# Mutational analysis of a nanobody against a DUF5666 domain-containing protein

The target is a DUF5666 domain-containing protein from an unclassified Anaeromyxobacter.

Target sequence: MKRTRTLTLLATLLTAPAAAAHEQGGRAMGVVESVTAQQLVVKTADGHSVAFTVTPETRFFRGEKPARREDVQVGQRAVIRGTHVGERLRADTVKLGAEKAPR

Starting nanobody, numbered sequentially rather than by an antibody scheme: QVQLVESGGGSVQAGGSLRLSCAASGSISSLVYMGWYRQAPGKQRELVAAIALGVFISYADFVKGRFTISRDNAKNTVYLQMNSLKPEDTAVYYCKAKKDYLPLGESSEPYWGQGTQVTVSS

Backbone model:
Amino acid sequence: MKRTRTLTLLATLLTAPAAAAHEQGGRAMGVVESVTAQQLVVKTADGHSVAFTVTPETRFFRGEKPARREDVQVGQRAVIRGTHVGERLRADTVKLGAEKAPR
Amino acid sequence: QVQLVESGGGSVQAGGSLRLSCAASGSISSLVYMGWYRQAPGKQRELVAAIALGVFISYADFVKGRFTISRDNAKNTVYLQMNSLKPEDTAVYYCKAKKDYLPLGESSEPYWGQGTQVTVSS
Repeated sequence: MKRTRTLTLLATLLTAPAAAAHEQGGRAMGVVESVTAQQLVVKTADGHSVAFTVTPETRFFRGEKPARREDVQVGQRAVIRGTHVGERLRADTVKLGAEKAPR
Repeated sequence: QVQLVESGGGSVQAGGSLRLSCAASGSISSLVYMGWYRQAPGKQRELVAAIALGVFISYADFVKGRFTISRDNAKNTVYLQMNSLKPEDTAVYYCKAKKDYLPLGESSEPYWGQGTQVTVSS
């Protein structure tokens, strides 16, 4: 069985996601590449794209002030604190840099 | 291309320990995801432990604190320390790696190692 497509693994992951949610959290930094109601993708400094799941519990900040998901813009720097859940990363907090700098 | 080589498997008595290693080589400077999977005869391959971006860790429920995943970023090597082994842990253990961490349809295909046998006798 050498099916490496994630479709099969995705179905398996959906059946057991919550049990591993609190093993170890961490922080990642990147530039926002895309954002939707369910997903935030950042590009890390070494050029890799990483998706984080956005949930209703995900908190957003700009600097030290609360923000909303709708405030996120492509091209902004972001620091994400998250949790690895199965084969997915969940965003717990998203700290945006100051407003997108000109230049 | 990326090549993954597992090592450290073998036979042990129940209650024993093994340490698996997975070394990544080839045209990669960093992998964003590395994980251990296992497959026992007649069963589906299942996640054991994973580490993403070197810092985000998860374990399958059946691990129950017996296994520890870690990564040496300088060597692109991931380890699985397996303690308190049980006969139910008997399986081929596979290493998986990915260069991105994107949804299905947007991500590159994962890389897989050849597997290493772990056998736990009662």

All structures and binding effects described here are inferred by computation, and none has been measured.

## 1. S to H at position 58

If S to H at position 58 is engineered into CDR2, the target is predicted to find the nanobody an essentially unchanged partner. The serine hydrogen-bonds to target H84 and rests against it. Histidine loses the bond but touches both H84 and G86, so its wider contact may offset the loss. The starting design remains the reference, the best design so far, from which the next mutant is made.

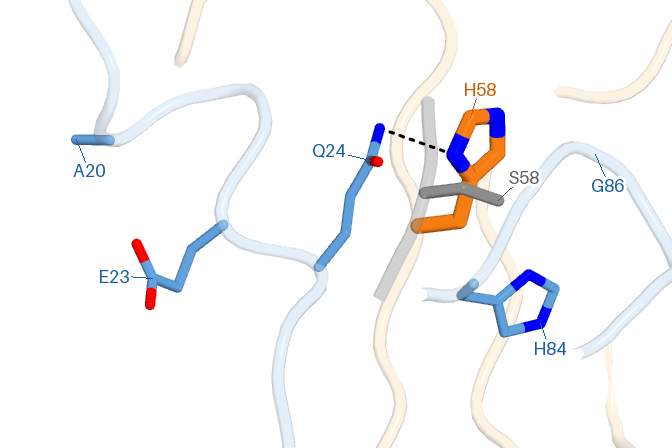
S to H at position 58, with the old side chain in gray, the new one in orange and target residues, including E23, H84 and G86, in blue. Each close-up shows one of several predicted models, with close polar atoms joined by dashes; a bond that most other predictions lack is treated as absent in the text.

## 2. L to F at position 102

After L to F at position 102, modelled binding moves downward relative to the reference. This CDR3 leucine lies against V41 and S49 in the target's strands, whereas the mutant cannot be placed reliably on the target. A rigid ring may fit this surface less well than a branched aliphatic chain, and leucine is kept.

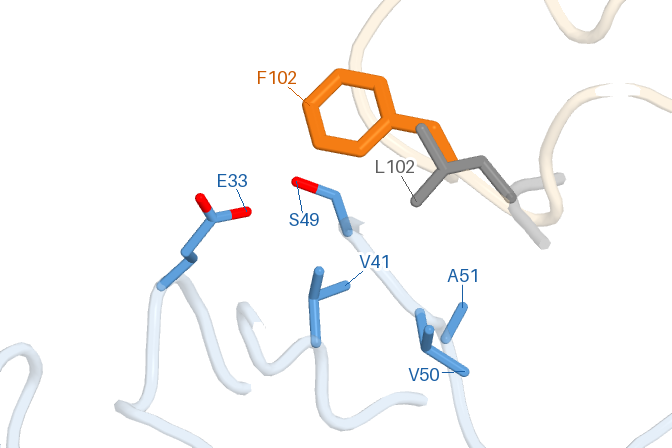
L to F at position 102, beside target V41, S49, V50 and A51.

## 3. L to Y at position 102

L to Y at position 102 is likely a setback. Once more the leucine's contacts with target V41 and S49 give way to an uncertain binding mode. Adding a hydroxyl does not rescue the ring, which suggests that the difficulty lies in aromatic bulk or shape. The reference stands.

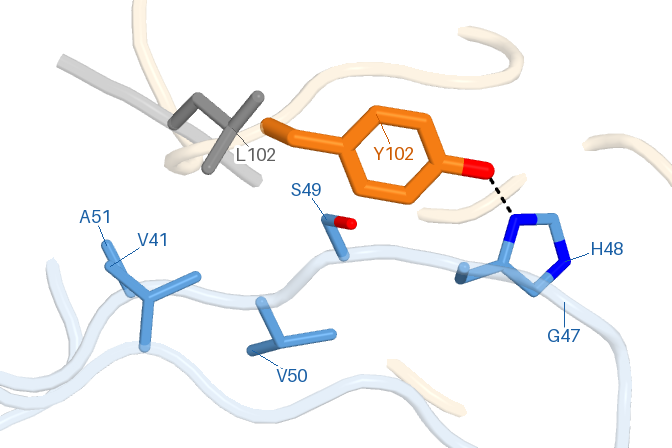
L to Y at position 102, with target V41 and the segment from G47 to A51.

## 4. P to G at position 103

P to G at position 103 is expected to lower affinity for the target. The proline, also in CDR3, sits against target Q39 and A51, and no dependable arrangement emerges for the mutant. Glycine removes the contacting ring and frees a constrained backbone, either of which could account for the decline. Proline stays.

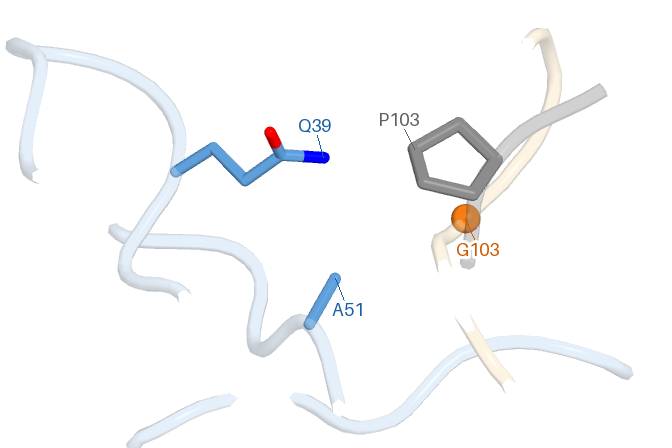
P to G at position 103, next to target Q39 and A51.

## 5. S to Y at position 30

S to Y at position 30 leaves the predicted hold on the target about as it was. The CDR1 serine only grazes target H48, while tyrosine leans on that residue and adds a hydrogen bond involving the backbone. The extra contact brings no evident benefit, for reasons the structure does not reveal, and the mutation is not retained.

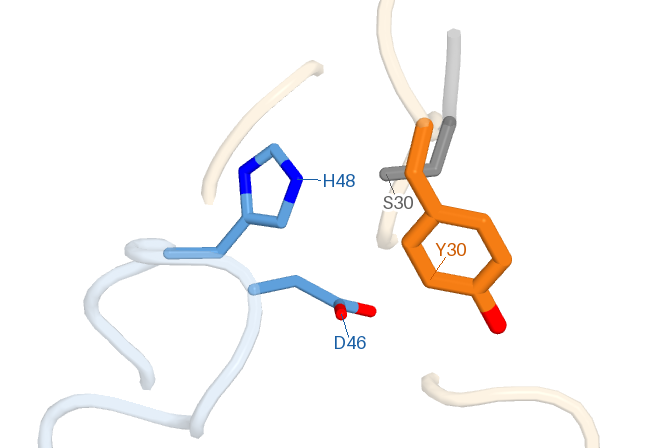
S to Y at position 30 near target D46 and H48, with the old binder superimposed on the new pose.

## 6. L to W at position 102 and P to A at position 110

If L to W at position 102 and P to A at position 110 are made together in CDR3, binding is predicted to be poorer. In the reference, L102 meets target V41 and S49, and P110 has no lasting contact with the target. The mutant's placement is uncertain. The result agrees with a dislike of rings at position 102, but losing P110 could also alter the loop, so neither mutation can be singled out. Both are discarded.

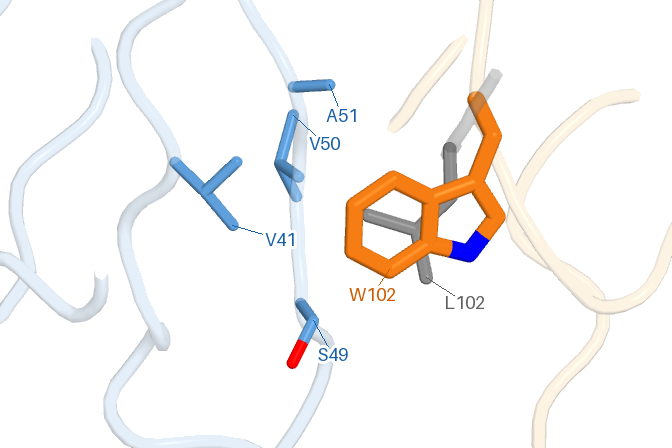
L to W at position 102, with target V41, S49, V50 and A51.

## 7. Y to R at position 33 and F to E at position 56

With Y to R at position 33 and F to E at position 56, the target is expected to find the nanobody a much looser partner. Y33 in CDR1 only brushes target H84 and E87. By contrast, F56 in CDR2 nestles among target G25, G26, R27, A28, F52, G82, H84 and L89.

The mutant yields no trustworthy complex. Placing a carboxylate in the largely nonpolar site of F56 is a plausible cause, although the arginine's share cannot be separated. The reference is unchanged.

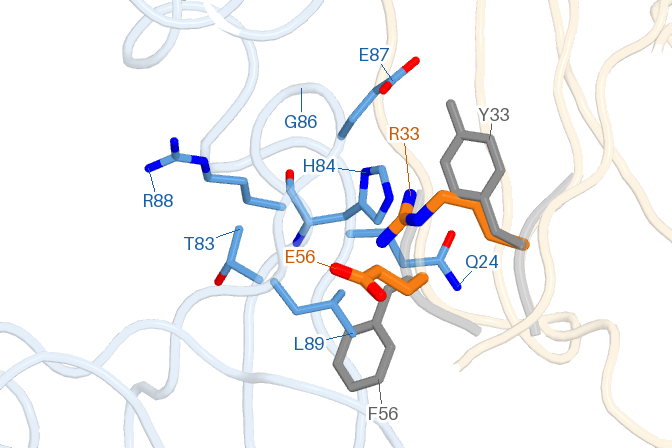
Y to R at position 33 and F to E at position 56, overlaid on the earlier design's pose near target H84, E87 and L89.

## 8. A to V at position 52 and S to G at position 58

After A to V at position 52 and S to G at position 58, computed binding moves upward. Within CDR2, the alanine scarcely reaches target H84, whereas valine makes nonpolar contact with target L89. Glycine gives up the serine's hydrogen bond to H84 and retains only a glancing contact.

The neighbours adjust as well: binder A50 now meets target H84, binder F56 and Y101 stop packing against it, and Y101 also loses its packing against target E87. The gain may come from better hydrophobic filling, from more room around H84, or from both. The two mutations enter the new reference together.

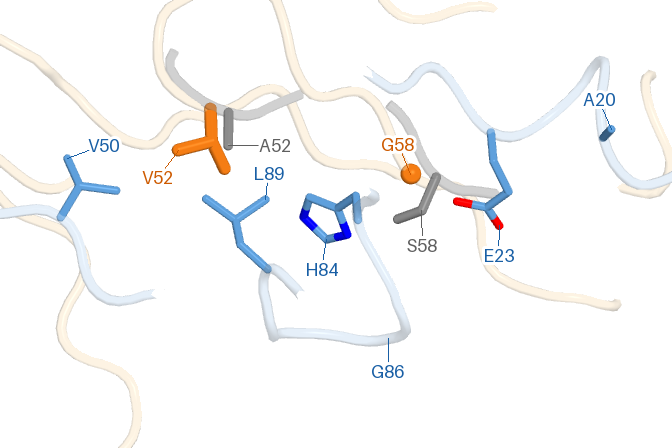
A to V at position 52 and S to G at position 58, with target V50, H84, G86 and L89.

## 9. Y to R at position 101

Y to R at position 101 is likely a step backward. This CDR3 residue pairs its main chain with that of target S49 and A51, and arginine preserves those hydrogen bonds and the packing against V50 and R88. It gains packing against target E87 but loses contact with L89 and a hydrogen bond to the R88 backbone. Binder A50 and I57 also lose their packing against the target.

A flexible, positively charged chain may be poorly suited to a site between the target's nonpolar V50 and positive R88. The mutant is set aside.

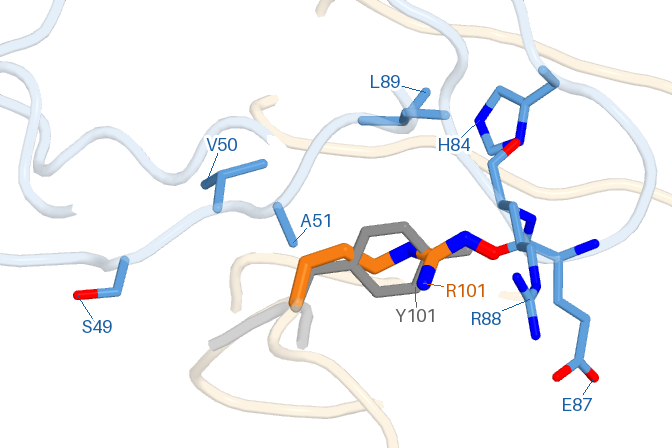
Y to R at position 101, among target S49, V50, A51, E87, R88 and L89.

## 10. L to W at position 53

L to W at position 53 is expected to raise affinity greatly. The CDR2 leucine touches only target T44 and V50. Tryptophan keeps both and extends across A28, M29, G30, V42 and F52 on the target's strands. Its broad indole probably covers a mostly nonpolar surface that leucine leaves unused, with target G30 allowing a close approach because it has no side chain.

Elsewhere, binder V32, V55 and K99 gain packing contacts, while Y37, A50 and I57 each lose one. This mutant becomes the reference.

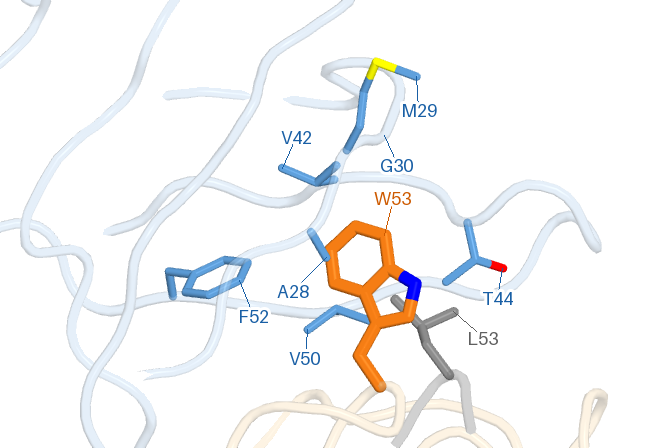
L to W at position 53, with target A28, M29, G30, V42, T44, V50 and F52.

## 11. V to T at position 52

V to T at position 52 leaves the modelled grip on the target much as it was. Threonine has nearly the shape of valine, keeps the contact with target L89 and adds a hydrogen bond to H84. Binder Y37, L47 and K96 gain contacts with target G86 or E87, including a salt bridge from K96, while binder V32, V55 and K99 lose packing elsewhere. These changes appear to balance, and valine is kept.

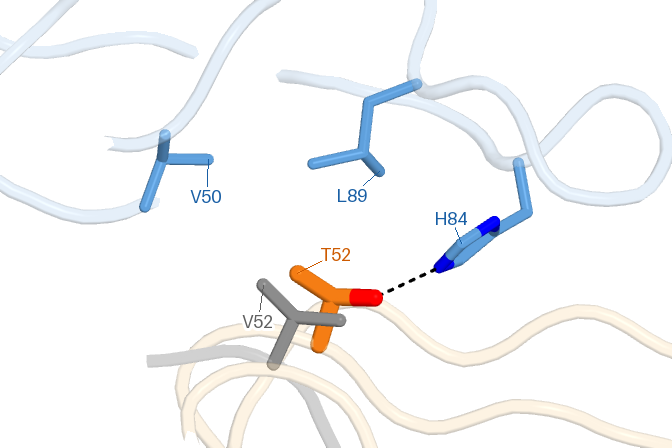
V to T at position 52, beside target V50, H84 and L89.

## 12. V to L at position 32

If V to L at position 32 is made, binding is predicted to be poorer. The CDR1 valine rests on target H48 and V50. Leucine keeps both and also reaches T44, while binder V55 loses contact with target G26. The contacts do not readily explain the decline, though the longer chain might crowd binder W53, which also uses T44 and V50. Valine remains.

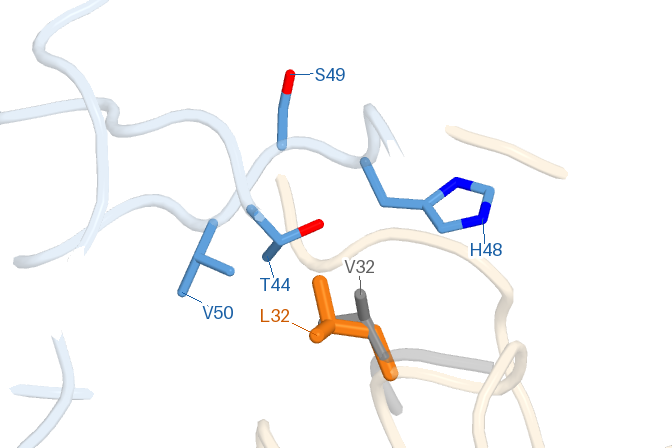
V to L at position 32, near target T44, H48, S49 and V50.

## 13. Y to V at position 101

If Y to V at position 101 is introduced, the target is predicted to find the nanobody a tighter partner. Valine gives up the tyrosine's contact with target L89 and its hydrogen bonds to the backbone of E87 and R88. It keeps the main-chain pairing with target S49 and A51 and sits against V50.

Because β-branched residues favor an extended backbone, valine may support this strand-like pairing. Removing the ring may also let the target's G86–E87 loop settle against binder Y33, Y37 and L47, all of which gain packing there. Binder V55 and L102 each lose a contact. The mutant is adopted as the reference.

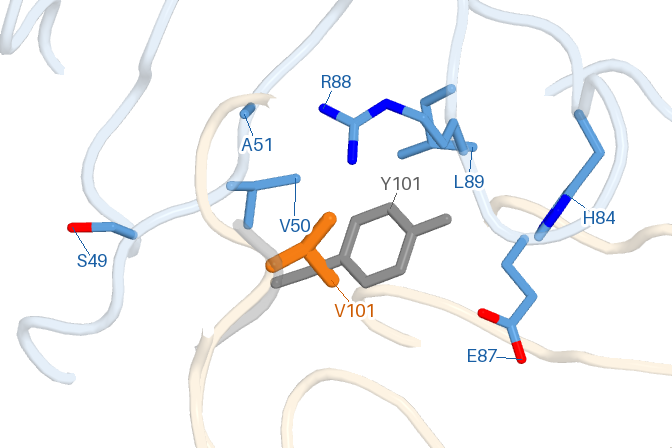
Y to V at position 101, with target S49, V50, A51, E87, R88 and L89.

## 14. V to I at position 52

After V to I at position 52, computed binding moves neither appreciably up nor down. Both side chains lie against target H84 and L89, and the extra carbon finds no new partner. Together with the threonine result, this suggests that several β-branched residues serve about equally well here. The reference keeps valine.

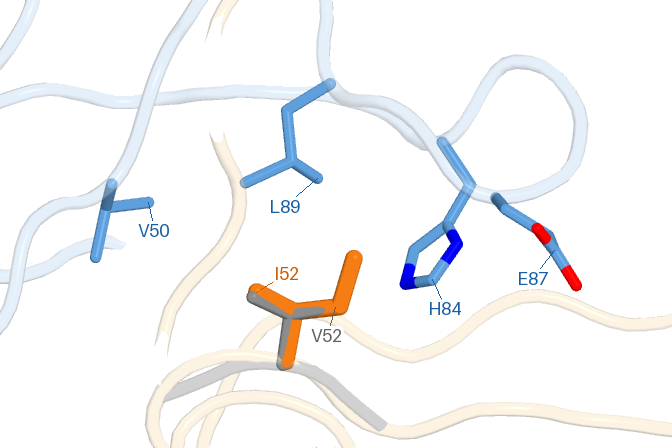
V to I at position 52, with target V50, H84, E87 and L89.

## 15. Y to H at position 59 and L to Y at position 102

Y to H at position 59, combined with L to Y at position 102, is likely a major setback. In the reference, Y59 in CDR2 and L102 in CDR3 make backbone hydrogen bonds to target Q24 and R88, respectively. The mutant has no reliable placement from which to read new contacts. Tyrosine at position 102 is unfavorable alone in mutant 3, but the histidine may contribute too. Neither mutation is carried forward.

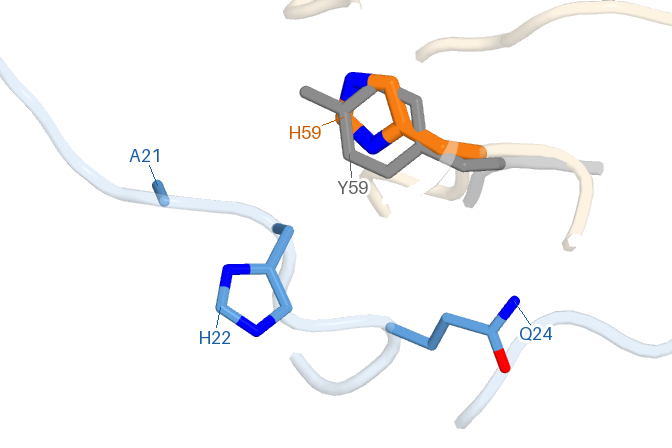
Y to H at position 59 near target A21, H22 and Q24, with the mutant overlaid on the earlier design's pose.

## 16. Y to F at position 59

Y to F at position 59 is expected to lower affinity sharply. Only a hydroxyl is removed, yet the complex can no longer be modelled with confidence. The tyrosine's backbone hydrogen bond to target Q24 offers no clear explanation for so large an effect. The hydroxyl may help to organize this edge of the interface, but that is conjecture. Tyrosine is retained.

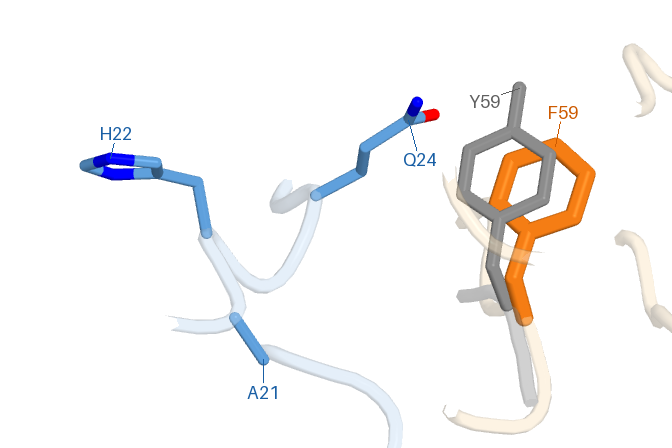
Y to F at position 59, beside target A21, H22 and Q24.

## 17. F to I at position 56

F to I at position 56 leaves the predicted hold on the target far looser. Isoleucine preserves contact with target G26, F52, G82 and L89 and the backbone hydrogen bond to H84, but exchanges R27 and A28 for G25. Binder I57 gains a main-chain bond to target G25, and P103 loses contact with target V41. Hydrophobicity alone seems insufficient, perhaps because a flat ring fits this glycine-lined site better than a branched chain. The reference stands.

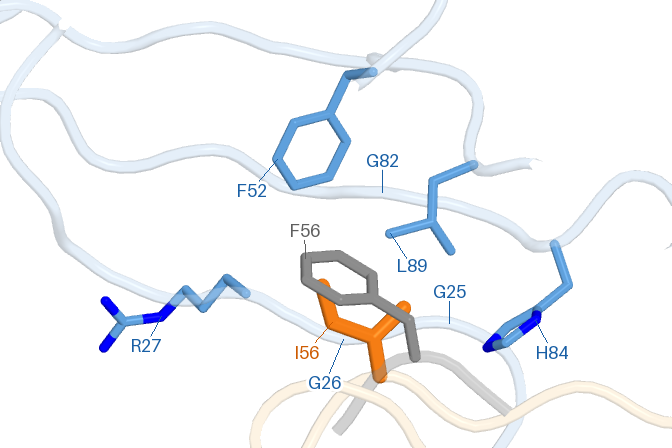
F to I at position 56, among target G25, G26, R27, F52, G82 and L89.

## 18. G to K at position 58

If G to K at position 58 is made, binding is expected to be much poorer. Glycine only skims target Q24 and H84, whereas lysine presses against H84 and forms a salt bridge with E23. Binder V55 gains contact with target G26, but framework residues Y37 and L47 lose their packing against target E87 and G86.

Since histidine is tolerated in mutant 1, size alone is an unlikely explanation. The long, charged chain may disturb the neighbouring target loop at a cost that the salt bridge cannot repay. Glycine is kept.

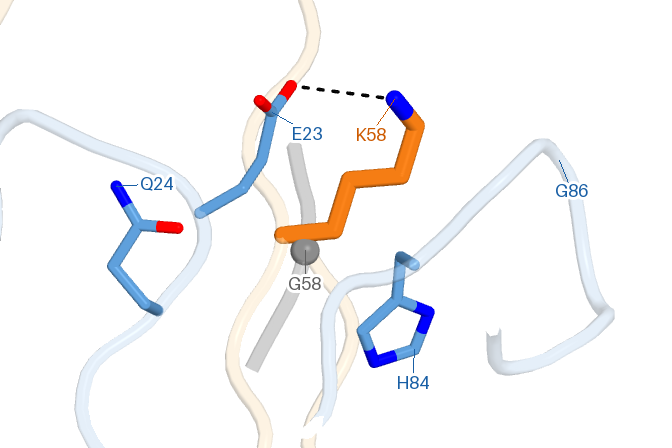
G to K at position 58, with target E23, Q24, H84 and G86.

## 19. F to L at position 56

With F to L at position 56, the target is predicted to find the nanobody a far looser partner. Leucine retains target G26, A28, F52 and L89 and the backbone bond to H84, but no longer reaches R27 or G82. Binder W53 and L102 each gain a contact, while D100 loses its hydrogen bond to target S49 and P103 parts from target V41 and A51. As with isoleucine, an aliphatic chain apparently fails to fill the ring's place, and the mutation is rejected.

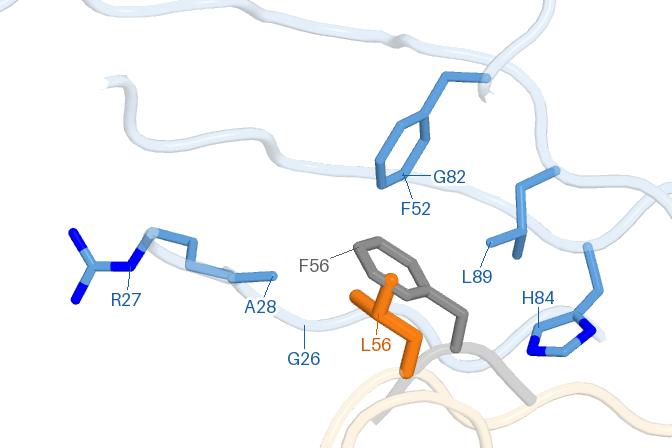
F to L at position 56, among target G26, R27, A28, F52, G82 and L89.

## The resulting design and the target's preferences

The best design overall is mutant 13, which is predicted to bind far better than the starting nanobody and has a confidently modelled interface. It carries A to V at position 52, L to W at position 53, S to G at position 58 and Y to V at position 101.

Final sequence: QVQLVESGGGSVQAGGSLRLSCAASGSISSLVYMGWYRQAPGKQRELVAAIVWGVFIGYADFVKGRFTISRDNAKNTVYLQMNSLKPEDTAVYYCKAKKDVLPLGESSEPYWGQGTQVTVSS

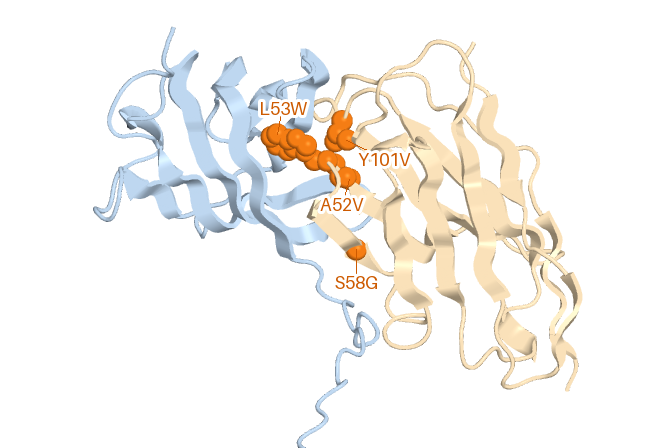
The whole final complex, with the target in pale blue, the binder in pale orange and the side chains that differ from the start as orange spheres.

The predictions favor two aromatic anchors in CDR2: tryptophan at position 53, spread across the target's strands, and phenylalanine at position 56, between the target's G26–A28 segment and F52, G82 and L89. Near target H84, they favor valine at position 52 together with glycine at position 58, with threonine or isoleucine comparable at position 52. Tyrosine is preferred at position 59, as is the compact valine at position 32.

In CDR3, they favor valine at position 101, paired through its main chain with target S49 and A51 and followed by leucine and proline. Binder Y33, Y37, L47 and K96 complete the modelled interface around target G86 and E87, although their individual contributions are untested.

The changes to avoid, by these predictions, are aliphatic replacements for F56, aromatic rings at position 102, glycine at 103, leucine at 32, phenylalanine at 59, lysine at 58 and arginine at 101. Overall, this target appears to reward well-fitted nonpolar surfaces and preserved backbone pairing more than an added hydrogen bond or salt bridge.